Tuning a minibinder against an Ignisphaera CHAD domain

A phenylalanine, one of an adjacent pair, sat between charged patches in a largely helical site on the target, a CHAD domain-containing protein from Ignisphaera. All structures and changes in binding described here were computed, not measured.

Target sequence: MIEQVNEVIKKLELAVNRHSMRVKQCKKALREYRRGAATDEDVRNSIAKLLRASKAIRKLLEQLNEYSHFDALDGEASERLHLLAFFISEVSVNEELELWHNILTDSNTIIGVEDLHAQLEHLEQLRQLAHKLFDKTKR

Starting binder: MSRMRRFLLRLAKKLYPRMKAYEAANDDDDDDDDDDDDDDDLAETEEEFLKRVDKGFDRMEARYA

The predicted pose of the binder on its target:
Amino acid sequence: MIEQVNEVIKKLELAVNRHSMRVKQCKKALREYRRGAATDEDVRNSIAKLLRASKAIRKLLEQLNEYSHFDALDGEASERLHLLAFFISEVSVNEELELWHNILTDSNTIIGVEDLHAQLEHLEQLRQLAHKLFDKTKR
Amino acid sequence: MSRMRRFLLRLAKKLYPRMKAYEAANDDDDDDDDDDDDDDDLAETEEEFLKRVDKGFDRMEARYA
Repeated sequence: MIEQVNEVIKKLELAVNRHSMRVKQCKKALREYRRGAATDEDVRNSIAKLLRASKAIRKLLEQLNEYSHFDALDGEASERLHLLAFFISEVSVNEELELWHNILTDSNTIIGVEDLHAQLEHLEQLRQLAHKLFDKTKR
Repeated sequence: MSRMRRFLLRLAKKLYPRMKAYEAANDDDDDDDDDDDDDDDLAETEEEFLKRVDKGFDRMEARYA
């Protein structure tokens, strides 16, 4: 039980780091596209990678929020989860939202997610799952 | 709130080296598409990482203001 949670914590740290890299990669691809140095396929590929990374975080948060024995976690595991929950809700989600806002407000950018409404709903769900975990690991 | 900020920043300082180790390992997923795009332009210093955490805390504080 505790060993399974520690494995999910490591996976979540990896997923959060990858998501951060994917946001940066999308920003770079968009900059290159806007100056004519990258294709629309380059941007679409970077967005697809970001969407997968965002979904991976959600799956891991869903696993963790089904866990019922947070009071049995050692202090290090609880602290790792507490920070990760904070980071996801206040950093990761907001950075991805800023990317989508930038795309929506630039009339010269015609590339985005095929279903942006679904992605915005996903991000709100991600924030709520992270808030829940933050509260469960508050010590 | 400043006590919470210091606590979270202390935890973030522990997280940063783990994240750098994950980048050096080049991932455990069988997705192979990142080798050309993972250059020094995407590298993040500890200072930059901690700024992102601080911005996150500012957002949380604004929510309670």

The 65-residue binder comprised two helices joined by an aspartate-rich loop. Each mutant was made from the parent sequence, meaning the best design up to that point. Mutations always refer to the binder.

1. F7Y, M19F and D36E together made a better predicted binder and were carried forward. In helix 1, F19 kept methionine's contacts with target V16 and N17 and added E13, while Y7 only grazed target H82 and its former packing partner, E79. Loop position 36 had no lasting contact either way. The larger ring at 19 may have helped, but its effect was not isolated.

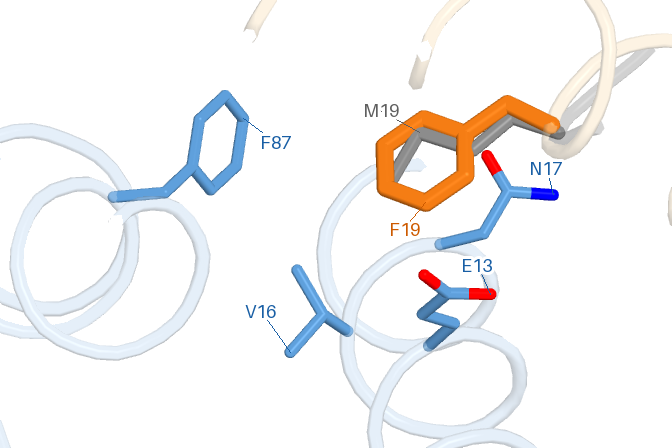
M19F, with the old side chain gray, the new one orange, and target E13, V16, N17 and F87 blue. These views use one predicted model apiece and draw its polar contacts as dashes; the text counts only contacts that most of the models share.

2. R59N, in helix 2, gave a poorer predicted binder. Arginine had hydrogen-bonded to the backbone of target E90, lain against N94 and formed a salt bridge with E98. Asparagine merely brushed E90 and N94, and was probably too short to reach E98.

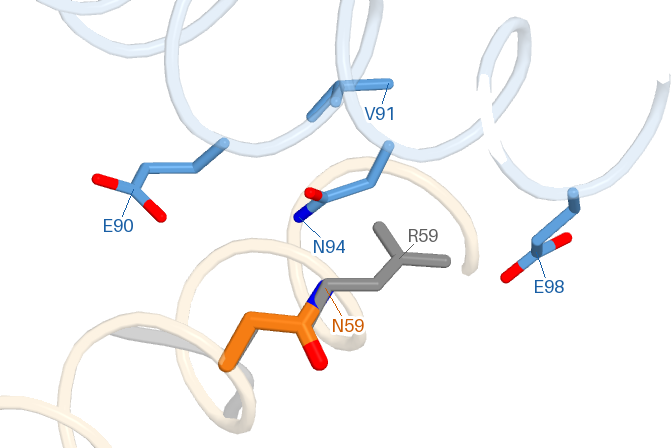
R59N with target E90, V91, N94 and E98.

3. L11D, E23K and D29A left predicted binding about the same and were not kept. In helix 1, D11 still met target L83 but brought a like charge near E79, and K23 settled against target M21. Loop residue 29 lost its salt bridge to target R18. Gains and losses may have cancelled.

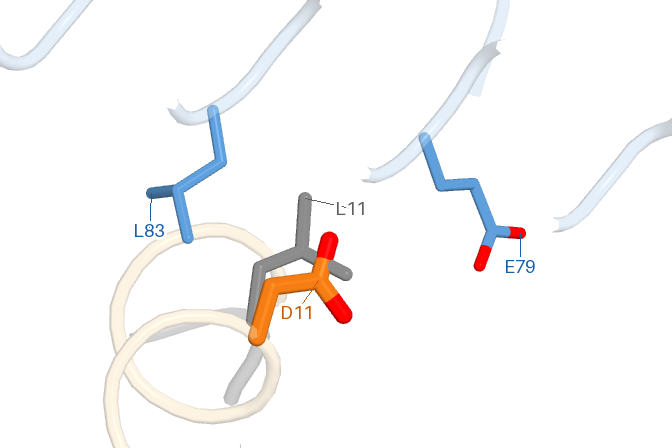
L11D beside target E79 and L83.

4. With R52Y, R59D and R63L, the mutant was a far poorer predicted binder and could not be placed reliably on the target. These helix 2 arginines had formed salt bridges with target E95, E98 and E90, respectively. Stripping positive charge from opposite that acidic stretch was a likely cause.

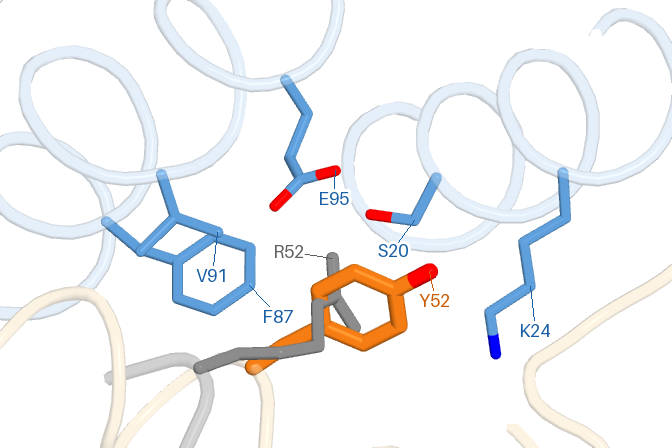
R52Y among target S20, K24, F87, V91 and E95.

5. Y22W alone produced a much poorer predicted binder. The helix 1 tyrosine had rested against target K10, E13 and L14 and hydrogen-bonded to E13. Tryptophan, bulkier and lacking the hydroxyl, contacted L14 and N17 instead, suggesting that this spot suited tyrosine's shape and polar tip.

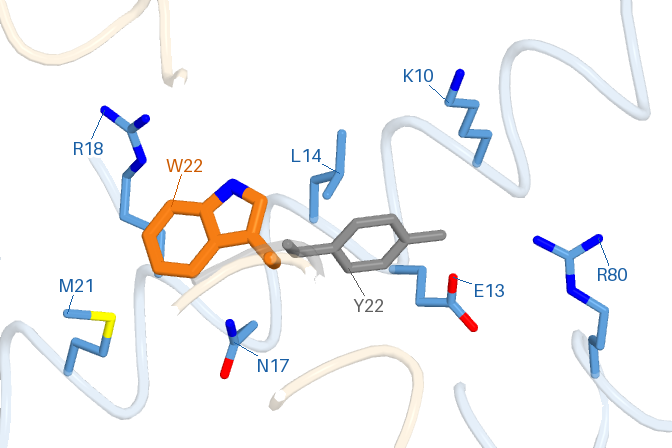
Y22W with nearby target residues, including K10, E13, L14 and N17.

6. Combining D32R, F49I and K55Y yielded a far poorer predicted binder, with no dependable bound arrangement. Loop residue D32 had lacked a steady partner, but in helix 2, F49 had leaned on target F87 and K55 had paired with target E98. Losing either the aromatic contact or the salt bridge could have mattered.

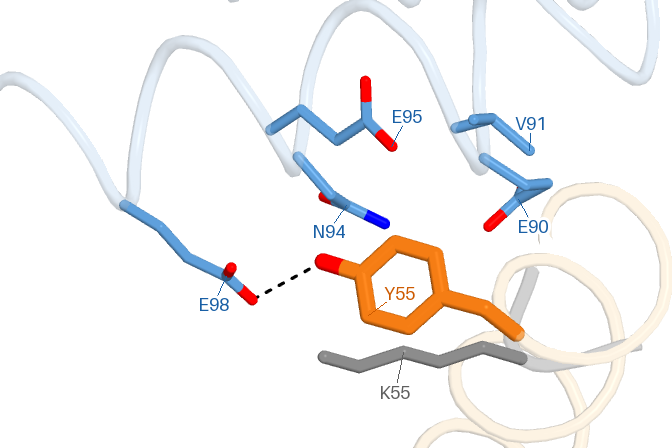
K55Y near target E90, V91, N94, E95 and E98.

7. The R18K, R52K and G56V mutant was a far poorer predicted binder, and its position on the target was uncertain. Binder R18, in helix 1, had formed a salt bridge with target E13, while binder R52 had engaged target S20, V91 and E95. Lysine preserves charge but not arginine's hydrogen-bonding geometry. Valine may also have crowded helix 2 where glycine had skimmed target F86, E90 and V91.

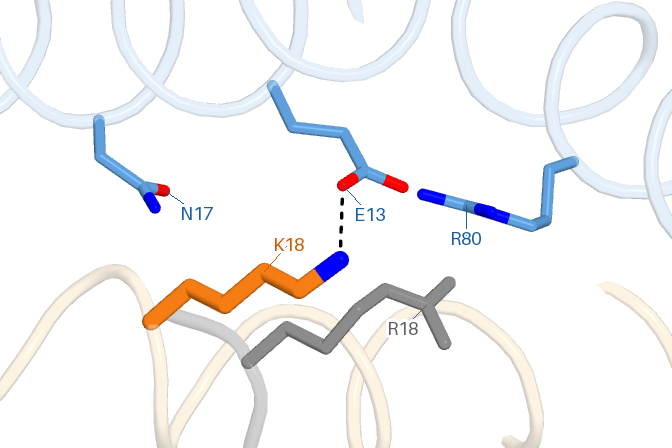
R18K with target E13, N17 and R80.

8. A12R, R18M and R63P also made a much poorer predicted binder, without a trustworthy model of the complex. The small helix 1 residue A12 had sat against target L83, and the replaced arginines had paired with target E13 and E90. Crowding, lost salt bridges and proline's tendency to break helices were all possible causes.

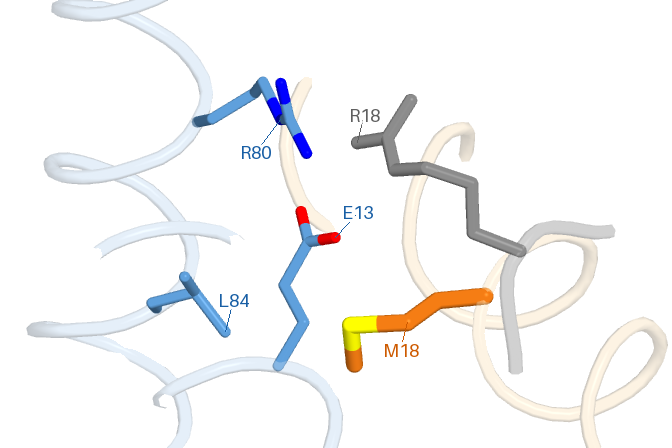
R18M laid onto the parent's pose, with target E13, R80 and L84.

9. L8Y gave a better predicted binder and joined the parent sequence. This helix 1 leucine had contacted target F86. Tyrosine kept that contact, extended to H82 and F134, and hydrogen-bonded to H82. As the only mutation it earned the credit, probably because a ring with a hydroxyl suited this aromatic, partly polar patch.

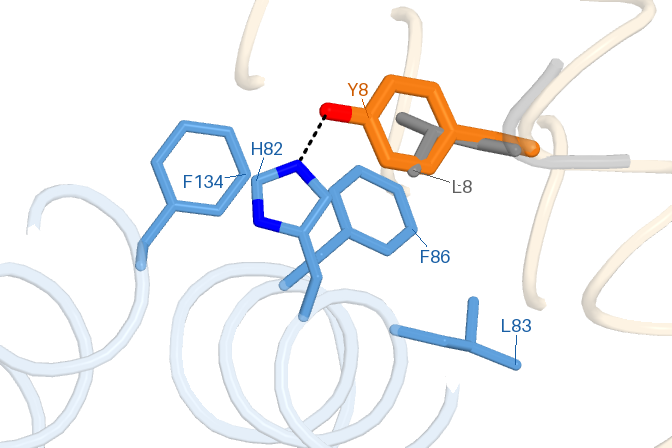
L8Y among target H82, L83, F86 and F134.

10. L15F, further along helix 1, resulted in a far poorer predicted binder. Leucine had fitted against target E13 and L83, whereas phenylalanine left E13 and met E76, E79 and R80 as well as L83. Touching more of the target did not help, perhaps because the ring fitted badly among charged side chains.

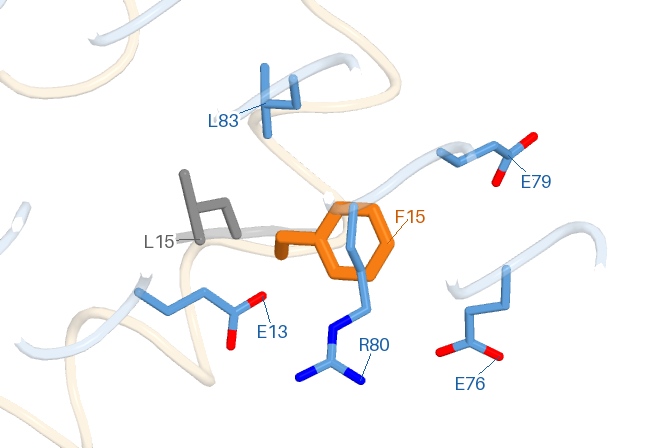
L15F with target E13, E76, E79, R80 and L83.

11. K14I, D29N and F49Q led to a much poorer predicted binder for which no reliable placement emerged. Helix 1 residue K14 had formed a salt bridge with target E79, while loop residue D29 had hardly reached target R18. As in mutant 6, the binder lost the ring facing target F87, though accompanying mutations again obscured its role.

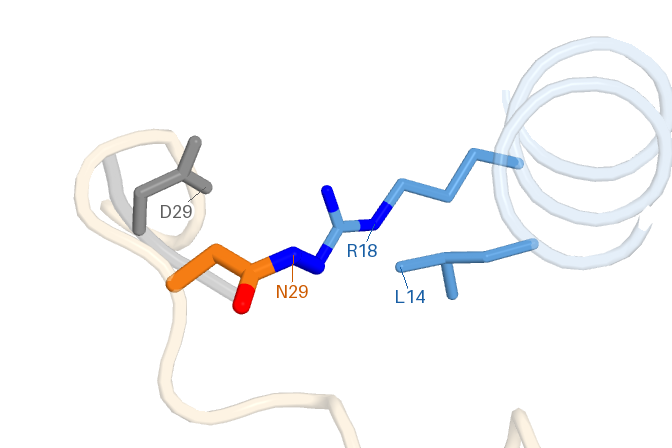
D29N beside target L14 and R18.

12. Carrying L11A, K14R and R63T, the next mutant was a far poorer predicted binder. Binder R14 preserved the salt bridge to target E79, but A11 retained only target L83, and T63 lost the pairing with target E90. Reduced packing and the missing charge pair were plausible but inseparable explanations.

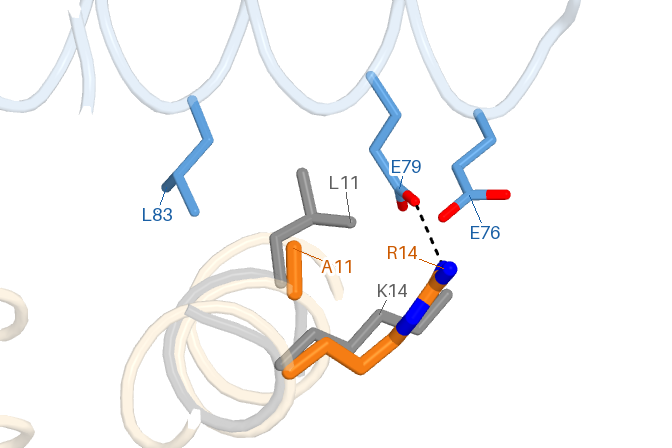
L11A and K14R with target E76, E79 and L83.

13. L15Q, D28A and E44M made a poorer predicted binder. Binder Q15 hydrogen-bonded to the backbone of target E79 and lay against R80 and L83, but left E13, as phenylalanine had. In the loop, position 44 lost a salt bridge to target K24, and position 28 its faint contact with target R18. The result fitted a preference for leucine at 15 without proving it.

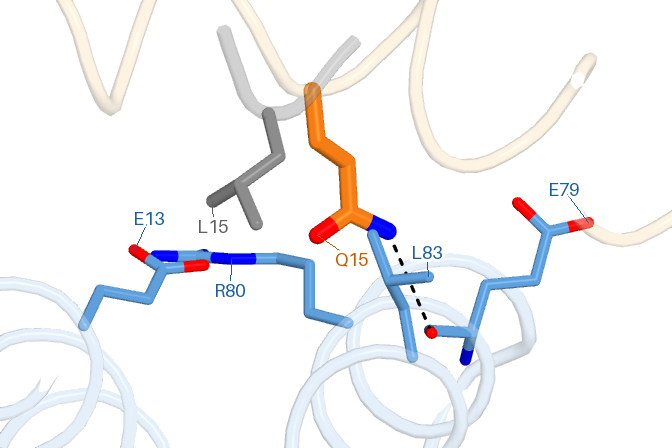
L15Q near target E13, E79, R80 and L83.

14. With E23A, D39L and A43L, the mutant was about as good a predicted binder as the parent sequence, which stayed in place. Binder position 23 largely withdrew from target M21, while loop residue 39 traded a salt bridge with target K28 for packing against M21. Binder L43 found no steady partner. These exchanges may have balanced out.

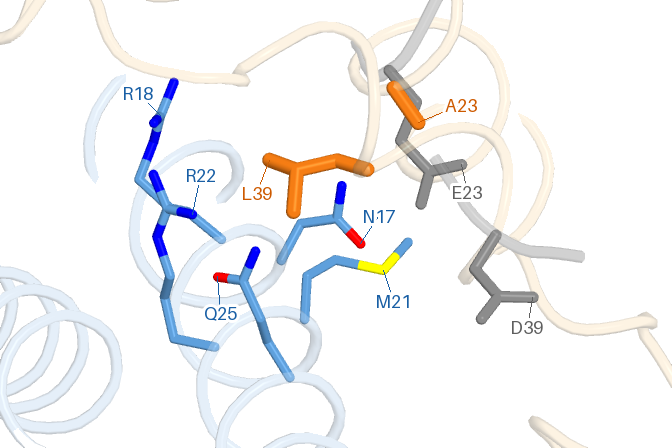
D39L and E23A, with the old binder laid onto the new pose, beside target N17, R18, M21, R22 and Q25.

15. D28T, D29Y and D39L produced a better predicted binder, and all three loop mutations were kept. Y29 spread across target L14, A15, R18 and A56, where aspartate had only grazed R18. L39 left target K28 for R18, M21 and R22, while T28 made only glancing contact. Covering nonpolar surface, including arginine's hydrocarbon stem, probably helped, although none of these mutations was tested alone.

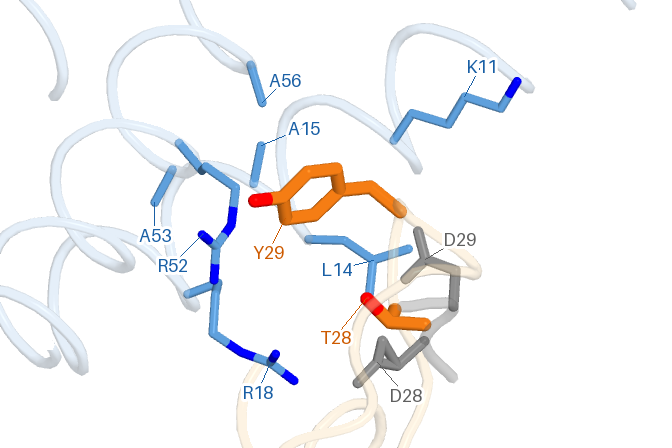
D29Y and D28T, with the old binder laid onto the new pose, near target residues including L14, A15, R18 and A56.

16. D27E, E44D and R59Y turned the new parent sequence into a far poorer predicted binder. In the loop, position 27 lost its salt bridge to target K10 and its contact with L14, although D44 paired with target K24. Binder Y59 stayed against target N94 but lacked arginine's bonds to E90 and E98. Losses at either 27 or 59 could have contributed.

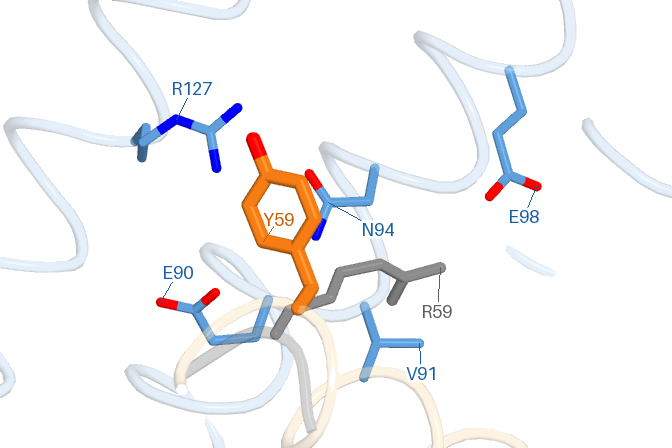
R59Y with target E90, V91, N94, E98 and R127.

17. R59Y by itself left predicted binding essentially unchanged and was not retained. Tyrosine lay against target N94 and this time hydrogen-bonded to E98. Compared with asparagine in mutant 2, this suggested that reach mattered more than positive charge. It also implicated the loop mutations in mutant 16, alone or in combination with R59Y.

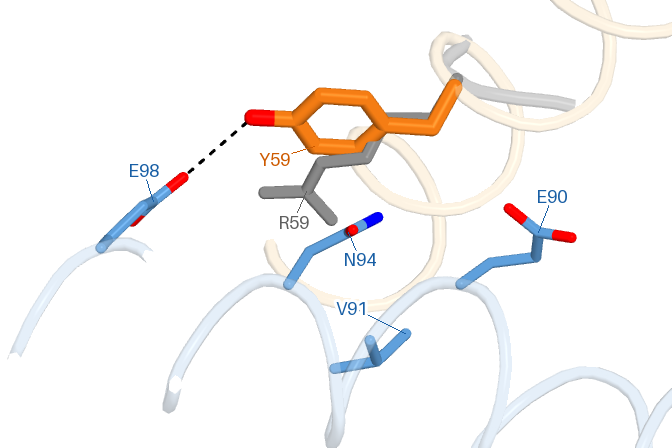
R59Y beside target E90, V91, N94 and E98.

The best design was mutant 15, a far better predicted binder than the start, with a confidently modelled interface. It carried F7Y, L8Y, M19F, D28T, D29Y, D36E and D39L.

Final binder: MSRMRRYYLRLAKKLYPRFKAYEAANDTYDDDDDDEDDLDDLAETEEEFLKRVDKGFDRMEARYA

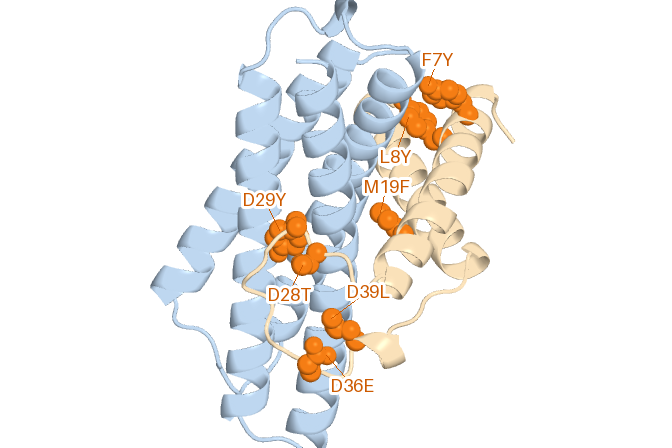
The final complex, with the target pale blue, the binder pale orange and side chains differing from the start as orange spheres.

In binder helix 1, the predictions favored tyrosine at 8 against target H82, F86 and F134, leucine at 15 between target E13 and L83, and tyrosine at 22 bonded to target E13. In helix 2, they favored a long hydrogen-bond donor at 59 that reached target E98. Single mutations supported each of these preferences.

Evidence from combined mutations was less direct. It pointed to phenylalanines at binder positions 19 and 49, and positive side chains at 52, 55 and 63 facing the target's glutamates. The loop did best with Y29 and L39 covering nonpolar surface while aspartates such as D27 paired with basic target residues. The predictions argued against larger rings at binder positions 15 and 22, a short side chain at 59, and wholesale removal of helix 2's positive charge.